Scientist: The target is a transcriptional regulator from the Rhizobium/Agrobacterium group: MEADKQTVLLAEDDALVQMTLEEIMGDAGFNFVMVVTGQQAVDALEREPERFCALVTDIRMPGKLTGWDAAHRARELKPSLPVIYMTGDSAQEWRAHGVPDSVLLQKPFVPAQLVTALATLLNEAQTHMIHDPT

The starting binder is a nanobody: QVQLQESGGGLVQAGGSLRLSCKASGILSDRMIVTWYRQAPGKERELVALIINERYIDTVDSVKGRFTISRDNVQNTVYLEMNNLKPEDTAVYYCNAFDIGSFRSYWGQGTQVTVSS

Predicted structure:
Amino acid sequence: MEADKQTVLLAEDDALVQMTLEEIMGDAGFNFVMVVTGQQAVDALEREPERFCALVTDIRMPGKLTGWDAAHRARELKPSLPVIYMTGDSAQEWRAHGVPDSVLLQKPFVPAQLVTALATLLNEAQTHMIHDPT
Amino acid sequence: QVQLQESGGGLVQAGGSLRLSCKASGILSDRMIVTWYRQAPGKERELVALIINERYIDTVDSVKGRFTISRDNVQNTVYLEMNNLKPEDTAVYYCNAFDIGSFRSYWGQGTQVTVSS
């Protein structure tokens, strides 16, 4: 029951990257849902906004919606949701379009980098308001 | 429920070594991400090293080759072995255990490491 609320939403259209992501999630002990388009990511977020503890998304996927769009919608639904972007390009677009307090992983990435980013963001979500009172 | 206690901090000269311990009062499950963080005066807390089960170990570039994280499941203890210490390693070191299944985070109180030049 609580395990369903600890699910990572993974948005990636490349089958090899999907297999890598699924292996990382399984080995690290995360539950996950894999989608292959930005629209599928948005649909999953809208249908079950409390289900996901994080979004890990490729920036460019088939269809009209990008990872930028999915992350923006995710933050509209859950403003503090951890977001990790995956890219094969430079970090410049991420600095311009990434949602606040997100992380960028450059492909190809070492598996531990994804796990470290998730751990860091999830722990920051638990402790952030203690260190940043407003 | 897990309670964590760090030990092994102290004052050491540059080039020296320390071994930090993070002892858990309960069992550290394979689903727990155990992480060492540090926070220097006037700086944000930063991740230093993490370990999940036997497969995933990571250390940040600034300490790679000098710091080693390890886990003893019999003693429910995670270690941070710090070698070739530098003054910039001076910080309060915190142990964290994050339970992926329950999404609960457990923190120790921290241990001071001071590296003199």

How does it sit?

Colleague: It lies across target helices and nearby loops. Numbering each chain sequentially, its CDR2 loop meets target E23, D27 and the stretch from P111 to T116. CDR1 reaches target G29, F30 and A119, while CDR3 covers target Q6, F30, L122 and N123. All structures and outcomes here are computed, not measured, so real binding may differ.

Scientist: The first round is Y56R+F98R. Binder Y56, in CDR2, hydrogen-bonds to target D27 and rests on P111; binder F98, in CDR3, lies against target L122 and N123. What happens?

Colleague: Predicted binding is reduced, and the starting design stays the parent. No reliable pose emerges, but two charged chains may be poor replacements for aromatic packing.

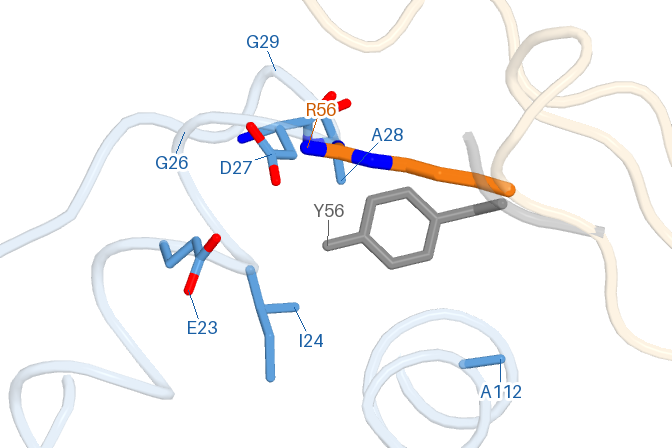
Y56R overlaid on the parent's pose near target D27 and A112, with the old side chain gray, the new one orange and target residues blue. Dashes in these pictures mark polar contacts in a single prediction; the description keeps to bonds found in a majority of the models.

Scientist: What about N53G+I57L, both in CDR2? N53 hydrogen-bonds to the backbone of target D27, and I57 only grazes target A112.

Colleague: The calculation disfavors the pair and leaves its placement uncertain. Glycine removes a polar side chain and may loosen the loop, though the leucine could also be responsible.

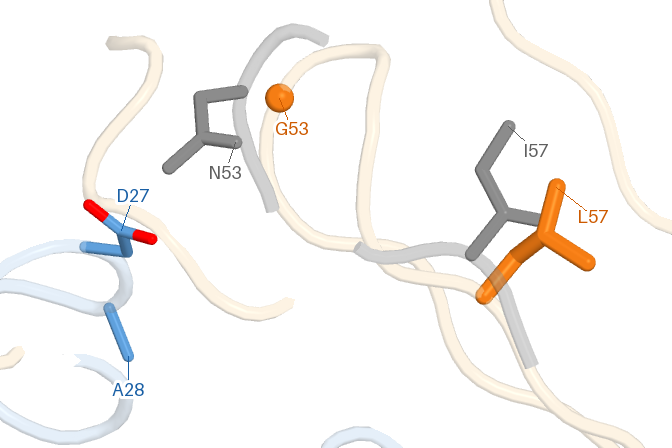
N53G+I57L with target D27 and A28.

Scientist: And D58R+F98Y? In CDR2, D58 touches target A112 and hydrogen-bonds to T116, while F98 meets target L122 and N123.

Colleague: Computed binding goes down. Without a dependable structure, I can only suggest that the long, positive arginine fits poorly where a short aspartate meets target T116.

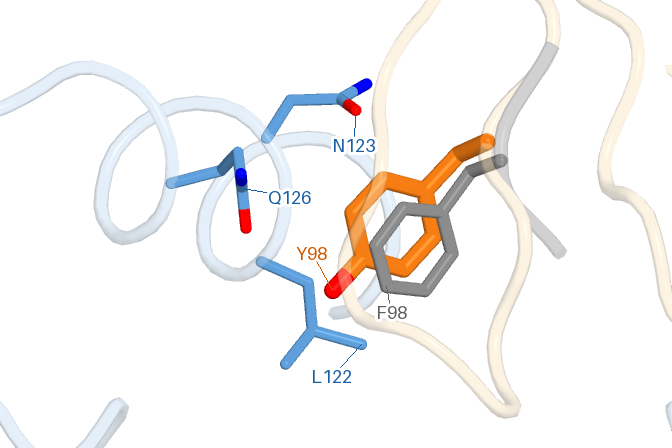
F98Y beside target L122, N123 and Q126.

Scientist: N53A+G101T changes the asparagine bonded to target D27 and a CDR3 glycine that brushes target E2 and Q6. How does it fare?

Colleague: It is expected to hurt. The geometry is unresolved, but alanine cannot make a side-chain hydrogen bond, and threonine may restrict the CDR3 backbone.

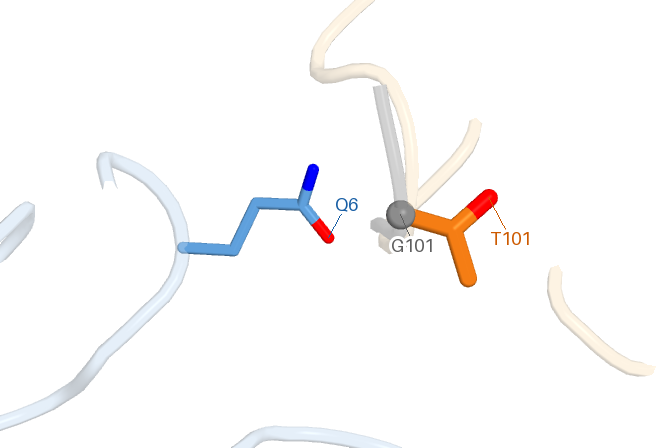
G101T near target Q6.

Scientist: Take Y56H+I100W. Y56 lies on target D27 and P111, and CDR3's I100 on target F30.

Colleague: This is predicted to be damaging, with no clear binding arrangement. Histidine offers less packing surface and tryptophan needs more room; either could matter.

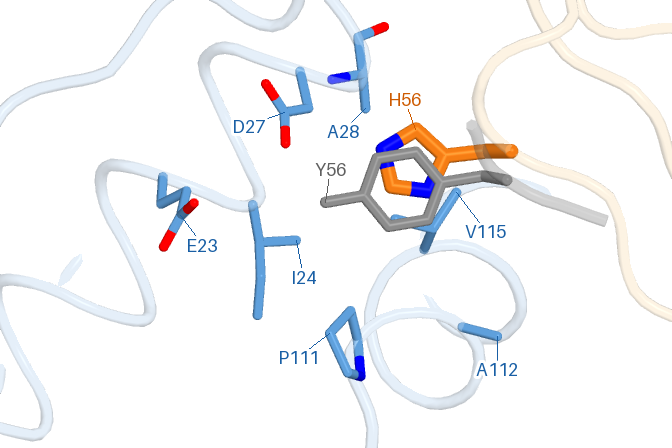
Y56H among target I24, D27, P111 and V115.

Scientist: What of Y56W+S105T? It replaces that same tyrosine and a CDR3 serine hydrogen-bonded to target N123.

Colleague: Predicted binding falls. Both replacements add bulk, so crowding is plausible, although the pose is too uncertain to show it.

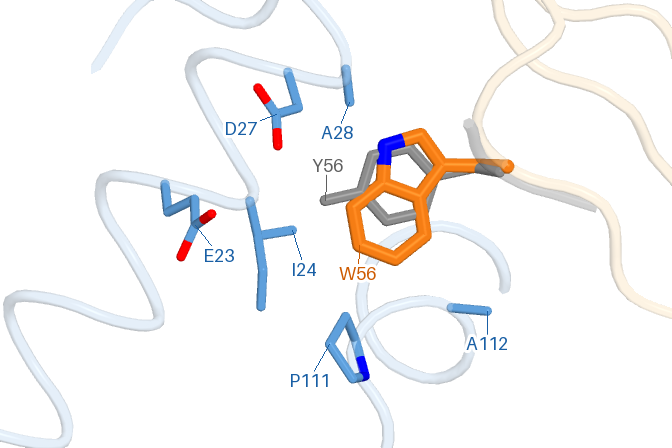
Y56W overlaid on the parent's pose near target I24, D27 and P111.

Scientist: Then R55I+F103D? In CDR2, R55 forms salt bridges with target E23 and D27. In CDR3, F103 contacts target Q6, C53 and L122, and its backbone bonds to target Q126.

Colleague: That is disfavored by the calculation. The new contacts are unclear, but isoleucine cannot pair with acids, and aspartate probably suits a partly nonpolar patch poorly.

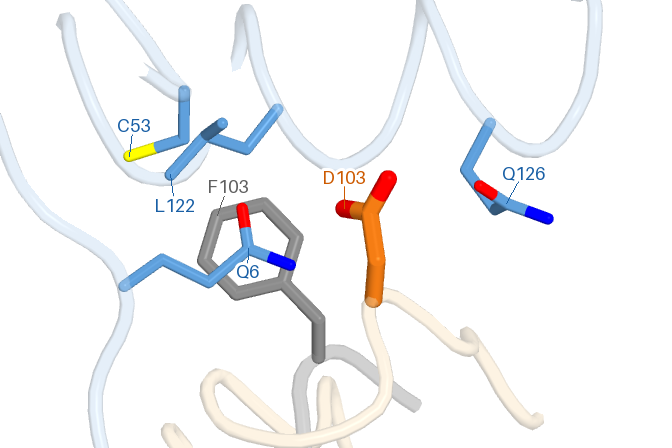
F103D with target Q6, C53, L122 and Q126.

Scientist: How about L50Y+F98Y? CDR2's L50 rests on target T116, and F98 on target L122 and N123.

Colleague: Computed binding drops, so the parent is still the starting design. No trustworthy pose explains it; perhaps the added bulk or hydroxyl groups are hard to accommodate.

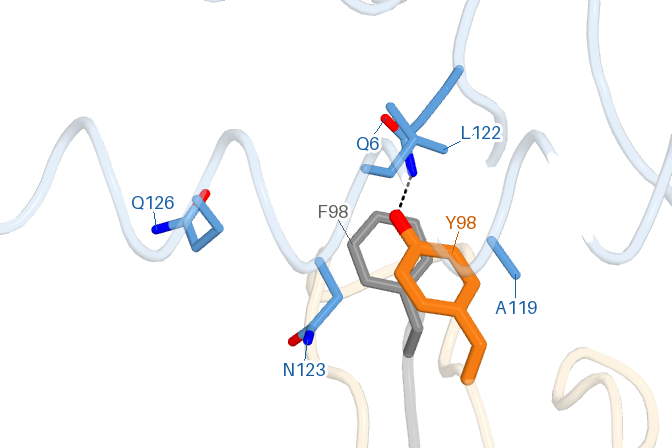
F98Y near target A119, L122 and N123.

Scientist: Consider R31K+I52L. In CDR1, R31 hydrogen-bonds to the backbone of target G29; in CDR2, I52 touches target V115.

Colleague: Predicted binding is greatly improved, and this becomes the parent. K31 rests on target G29, and L52 on target A28. Binder I33, Y56 and I100 gain contacts with target V115, I24 and A28, respectively, while framework Y37 loses its hydrogen bond to target N123. Moving the branch point at 52 and slimming the side chain at 31 may let the loops settle more snugly, but neither substitution is tested alone.

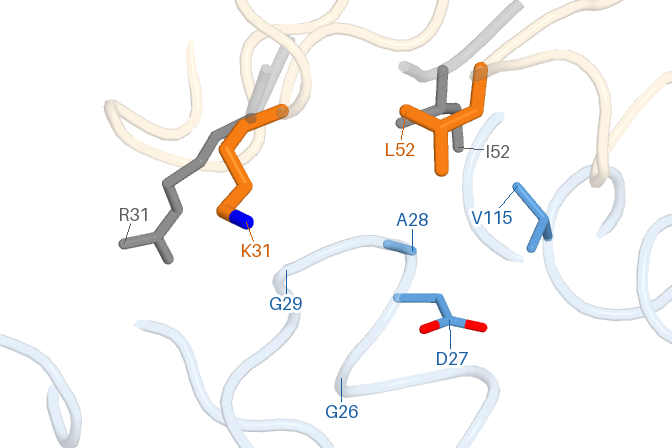
R31K+I52L with target A28, G29 and V115.

Scientist: On that parent, what does Y56F+F98Y do? Y56 now contacts target I24, P111 and V115 besides bonding to D27, and F98 touches target L122.

Colleague: It is expected to hurt. F56 keeps the packing and adds target A28, but lacks the hydroxyl that bonds to D27. Y98 still meets target L122, whereas binder F103 loses that contact. Either loss could explain the result.

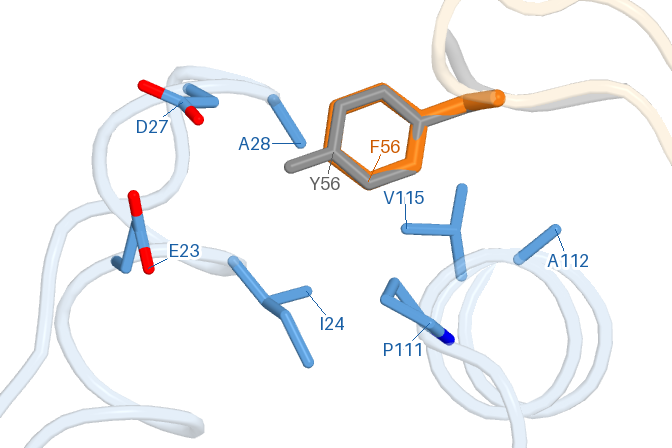
Y56F among target I24, D27, A28 and P111.

Scientist: And Y56H+D58L? That changes the same tyrosine and the aspartate hydrogen-bonded to target T116.

Colleague: Computed binding goes down sharply, and the binder cannot be placed reliably. Shrinking the ring while removing a nearby hydrogen bond may undermine CDR2's hold.

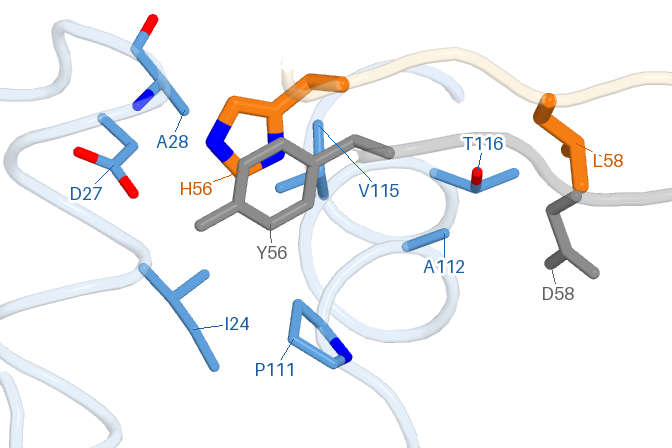
Y56H+D58L with target D27, P111 and T116.

Scientist: What about L52I+Y56F? L52 sits on target A28, while Y56 bonds to target D27 amid its packing contacts.

Colleague: The calculation strongly disfavors it. I52 returns to target V115, and F56 packs without the D27 bond. Binder I33 and I100 lose target V115 and A28, respectively, although N53 regains its bond to target D27 and D58 its contact with target A112. This partial return to the starting arrangement suggests that leucine supports the newer fit, though the missing hydroxyl may contribute too.

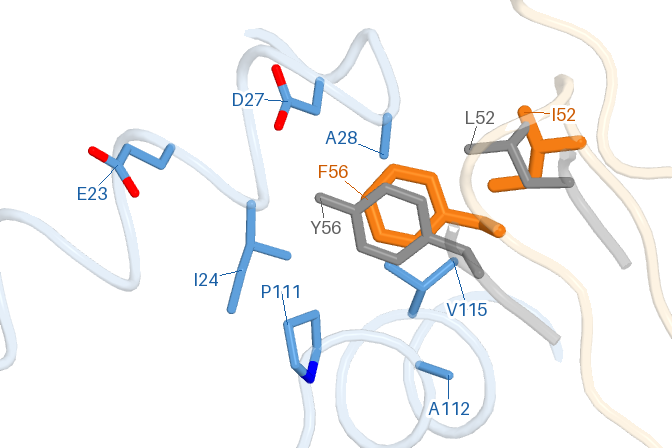
L52I+Y56F near target D27, A28 and V115.

Scientist: Take R55K+F103L. R55 pairs with target E23 and D27, and F103 lies against target Q6, C53 and L122.

Colleague: Computed binding goes up, and both substitutions join the parent. K55 keeps both salt bridges; L103 retains target Q6 and L122 but not C53. Binder Y56 gains target A112, and the G101 backbone bonds to target Q6. The smaller leucine may let CDR3 settle while lysine preserves the charge pairing, but their contributions cannot be separated.

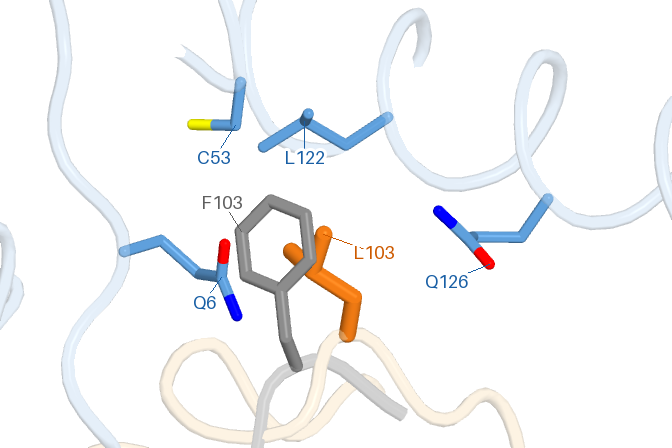
F103L beside target Q6, C53, L122 and Q126.

Scientist: How does G101A+L103S fare? G101 has that backbone bond to target Q6, and L103 touches target Q6 and L122.

Colleague: Predicted binding is reduced. A101 loses the bond and just skims target D4. S103 hydrogen-bonds to target Q6 and touches Q126, but leaves L122. The new polar contact apparently does not repay those losses.

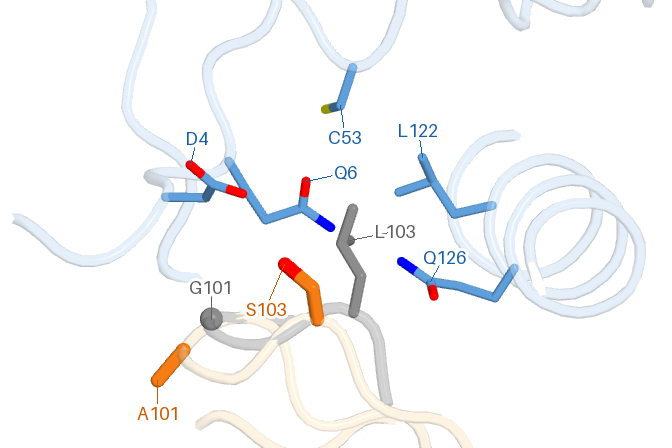
G101A+L103S with target D4, Q6, L122 and Q126.

Scientist: And M32Y+I33V in CDR1? M32 has no consistent target contact, while I33 meets target V115 and A119.

Colleague: The pair is predicted to be advantageous and is carried forward. Y32 has no consistent contact either, V33 keeps only target A119, and binder K31 gains target A28. These contacts don't readily explain the gain; a change in loop shape is possible.

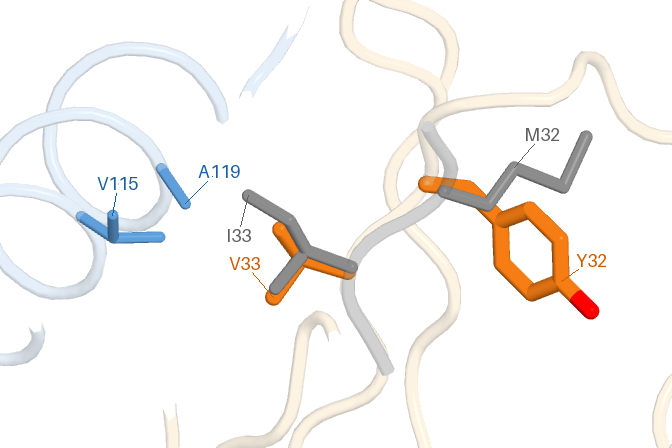
M32Y+I33V with target V115 and A119.

Scientist: What of D58Q+I100W? D58 touches and hydrogen-bonds to target T116, and I100 rests on target A28 and F30.

Colleague: It is disfavored by the calculation. Q58 keeps target T116 and adds a bond to the Q113 backbone. W100 leaves target A28 but spans F30, V115, L118, A119 and L122. Meanwhile, binder K31 loses target A28 and G29, and Y56 loses target A112. The larger side chains may gain their contacts by displacing other parts of the binder.

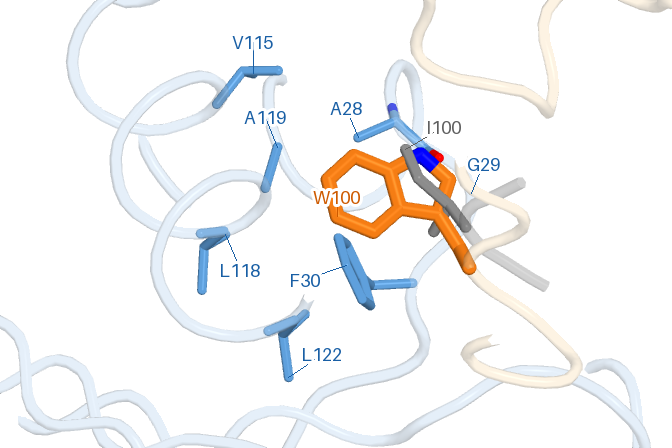
I100W among target F30, V115, L118, A119 and L122.

Scientist: Consider Y56R+G101T. Y56 bonds to target D27 and also contacts I24, P111, A112 and V115; the G101 backbone bonds to target Q6.

Colleague: Predicted binding is greatly reduced. T101 keeps the backbone bond. R56 forms a salt bridge with target D27 but packs only against P111, and binder K55 loses both salt bridges. Arginine probably competes with the neighboring lysine while sacrificing the ring's broad packing.

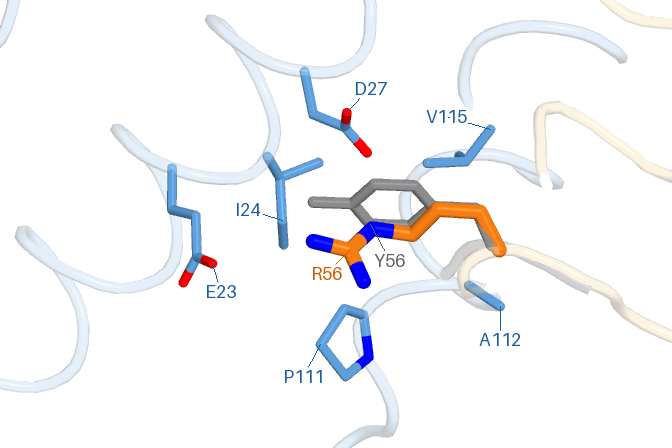
Y56R near target E23, D27 and P111.

Scientist: How about L52P+S105G? L52 contacts target A28, and S105 hydrogen-bonds to target N123.

Colleague: This is expected to hurt badly, and the parent stays. No pose is convincing, but proline may distort CDR2, and glycine removes the serine's hydroxyl.

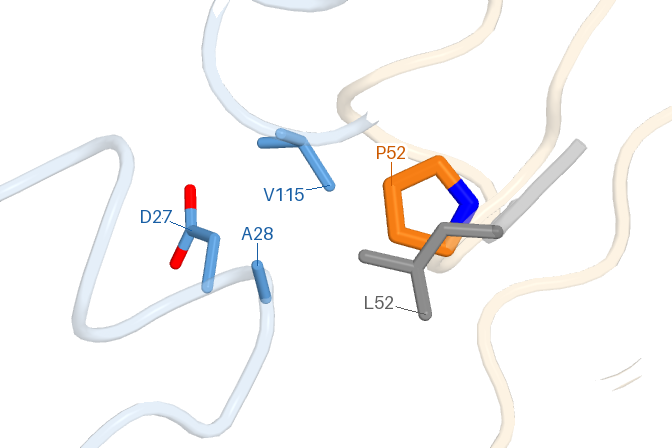
L52P with target D27, A28 and V115.

Scientist: Which design comes out best overall?

Colleague: The one carrying R31K+M32Y+I33V+I52L+R55K+F103L, with a confidently modelled interface and predicted binding far better than at the start: QVQLQESGGGLVQAGGSLRLSCKASGILSDKYVVTWYRQAPGKERELVALILNEKYIDTVDSVKGRFTISRDNVQNTVYLEMNNLKPEDTAVYYCNAFDIGSLRSYWGQGTQVTVSS

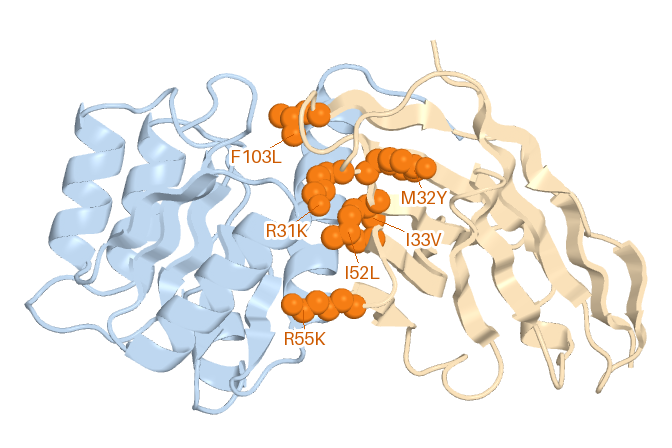
The final complex, with the target pale blue, the binder pale orange and side chains that differ from the start as orange spheres.

Scientist: So what does this target want from a binder?

Colleague: In CDR2, the predictions favor a positive residue at 55 facing target E23 and D27, and tyrosine at 56, whose ring covers target I24, P111, A112 and V115 while its hydroxyl bonds to D27. Binder L50 and D58 hold target T116.

They also favor modest nonpolar side chains: L52 on target A28, V33 on target A119, I100 on target A28 and F30, and L103 alongside aromatic F98 on target L122. Binder K31 lies over target A28 and G29, N96 and S105 hydrogen-bond to target N123, and the G101 backbone bonds to target Q6.

Since the substitutions come in pairs, individual preferences remain inferences. Still, the predictions argue against replacing Y56 or F98, putting charge on nonpolar patches, placing proline at 52, or adding bulk that costs contacts elsewhere. They favor small changes in shape that preserve the salt bridges and the packing around them.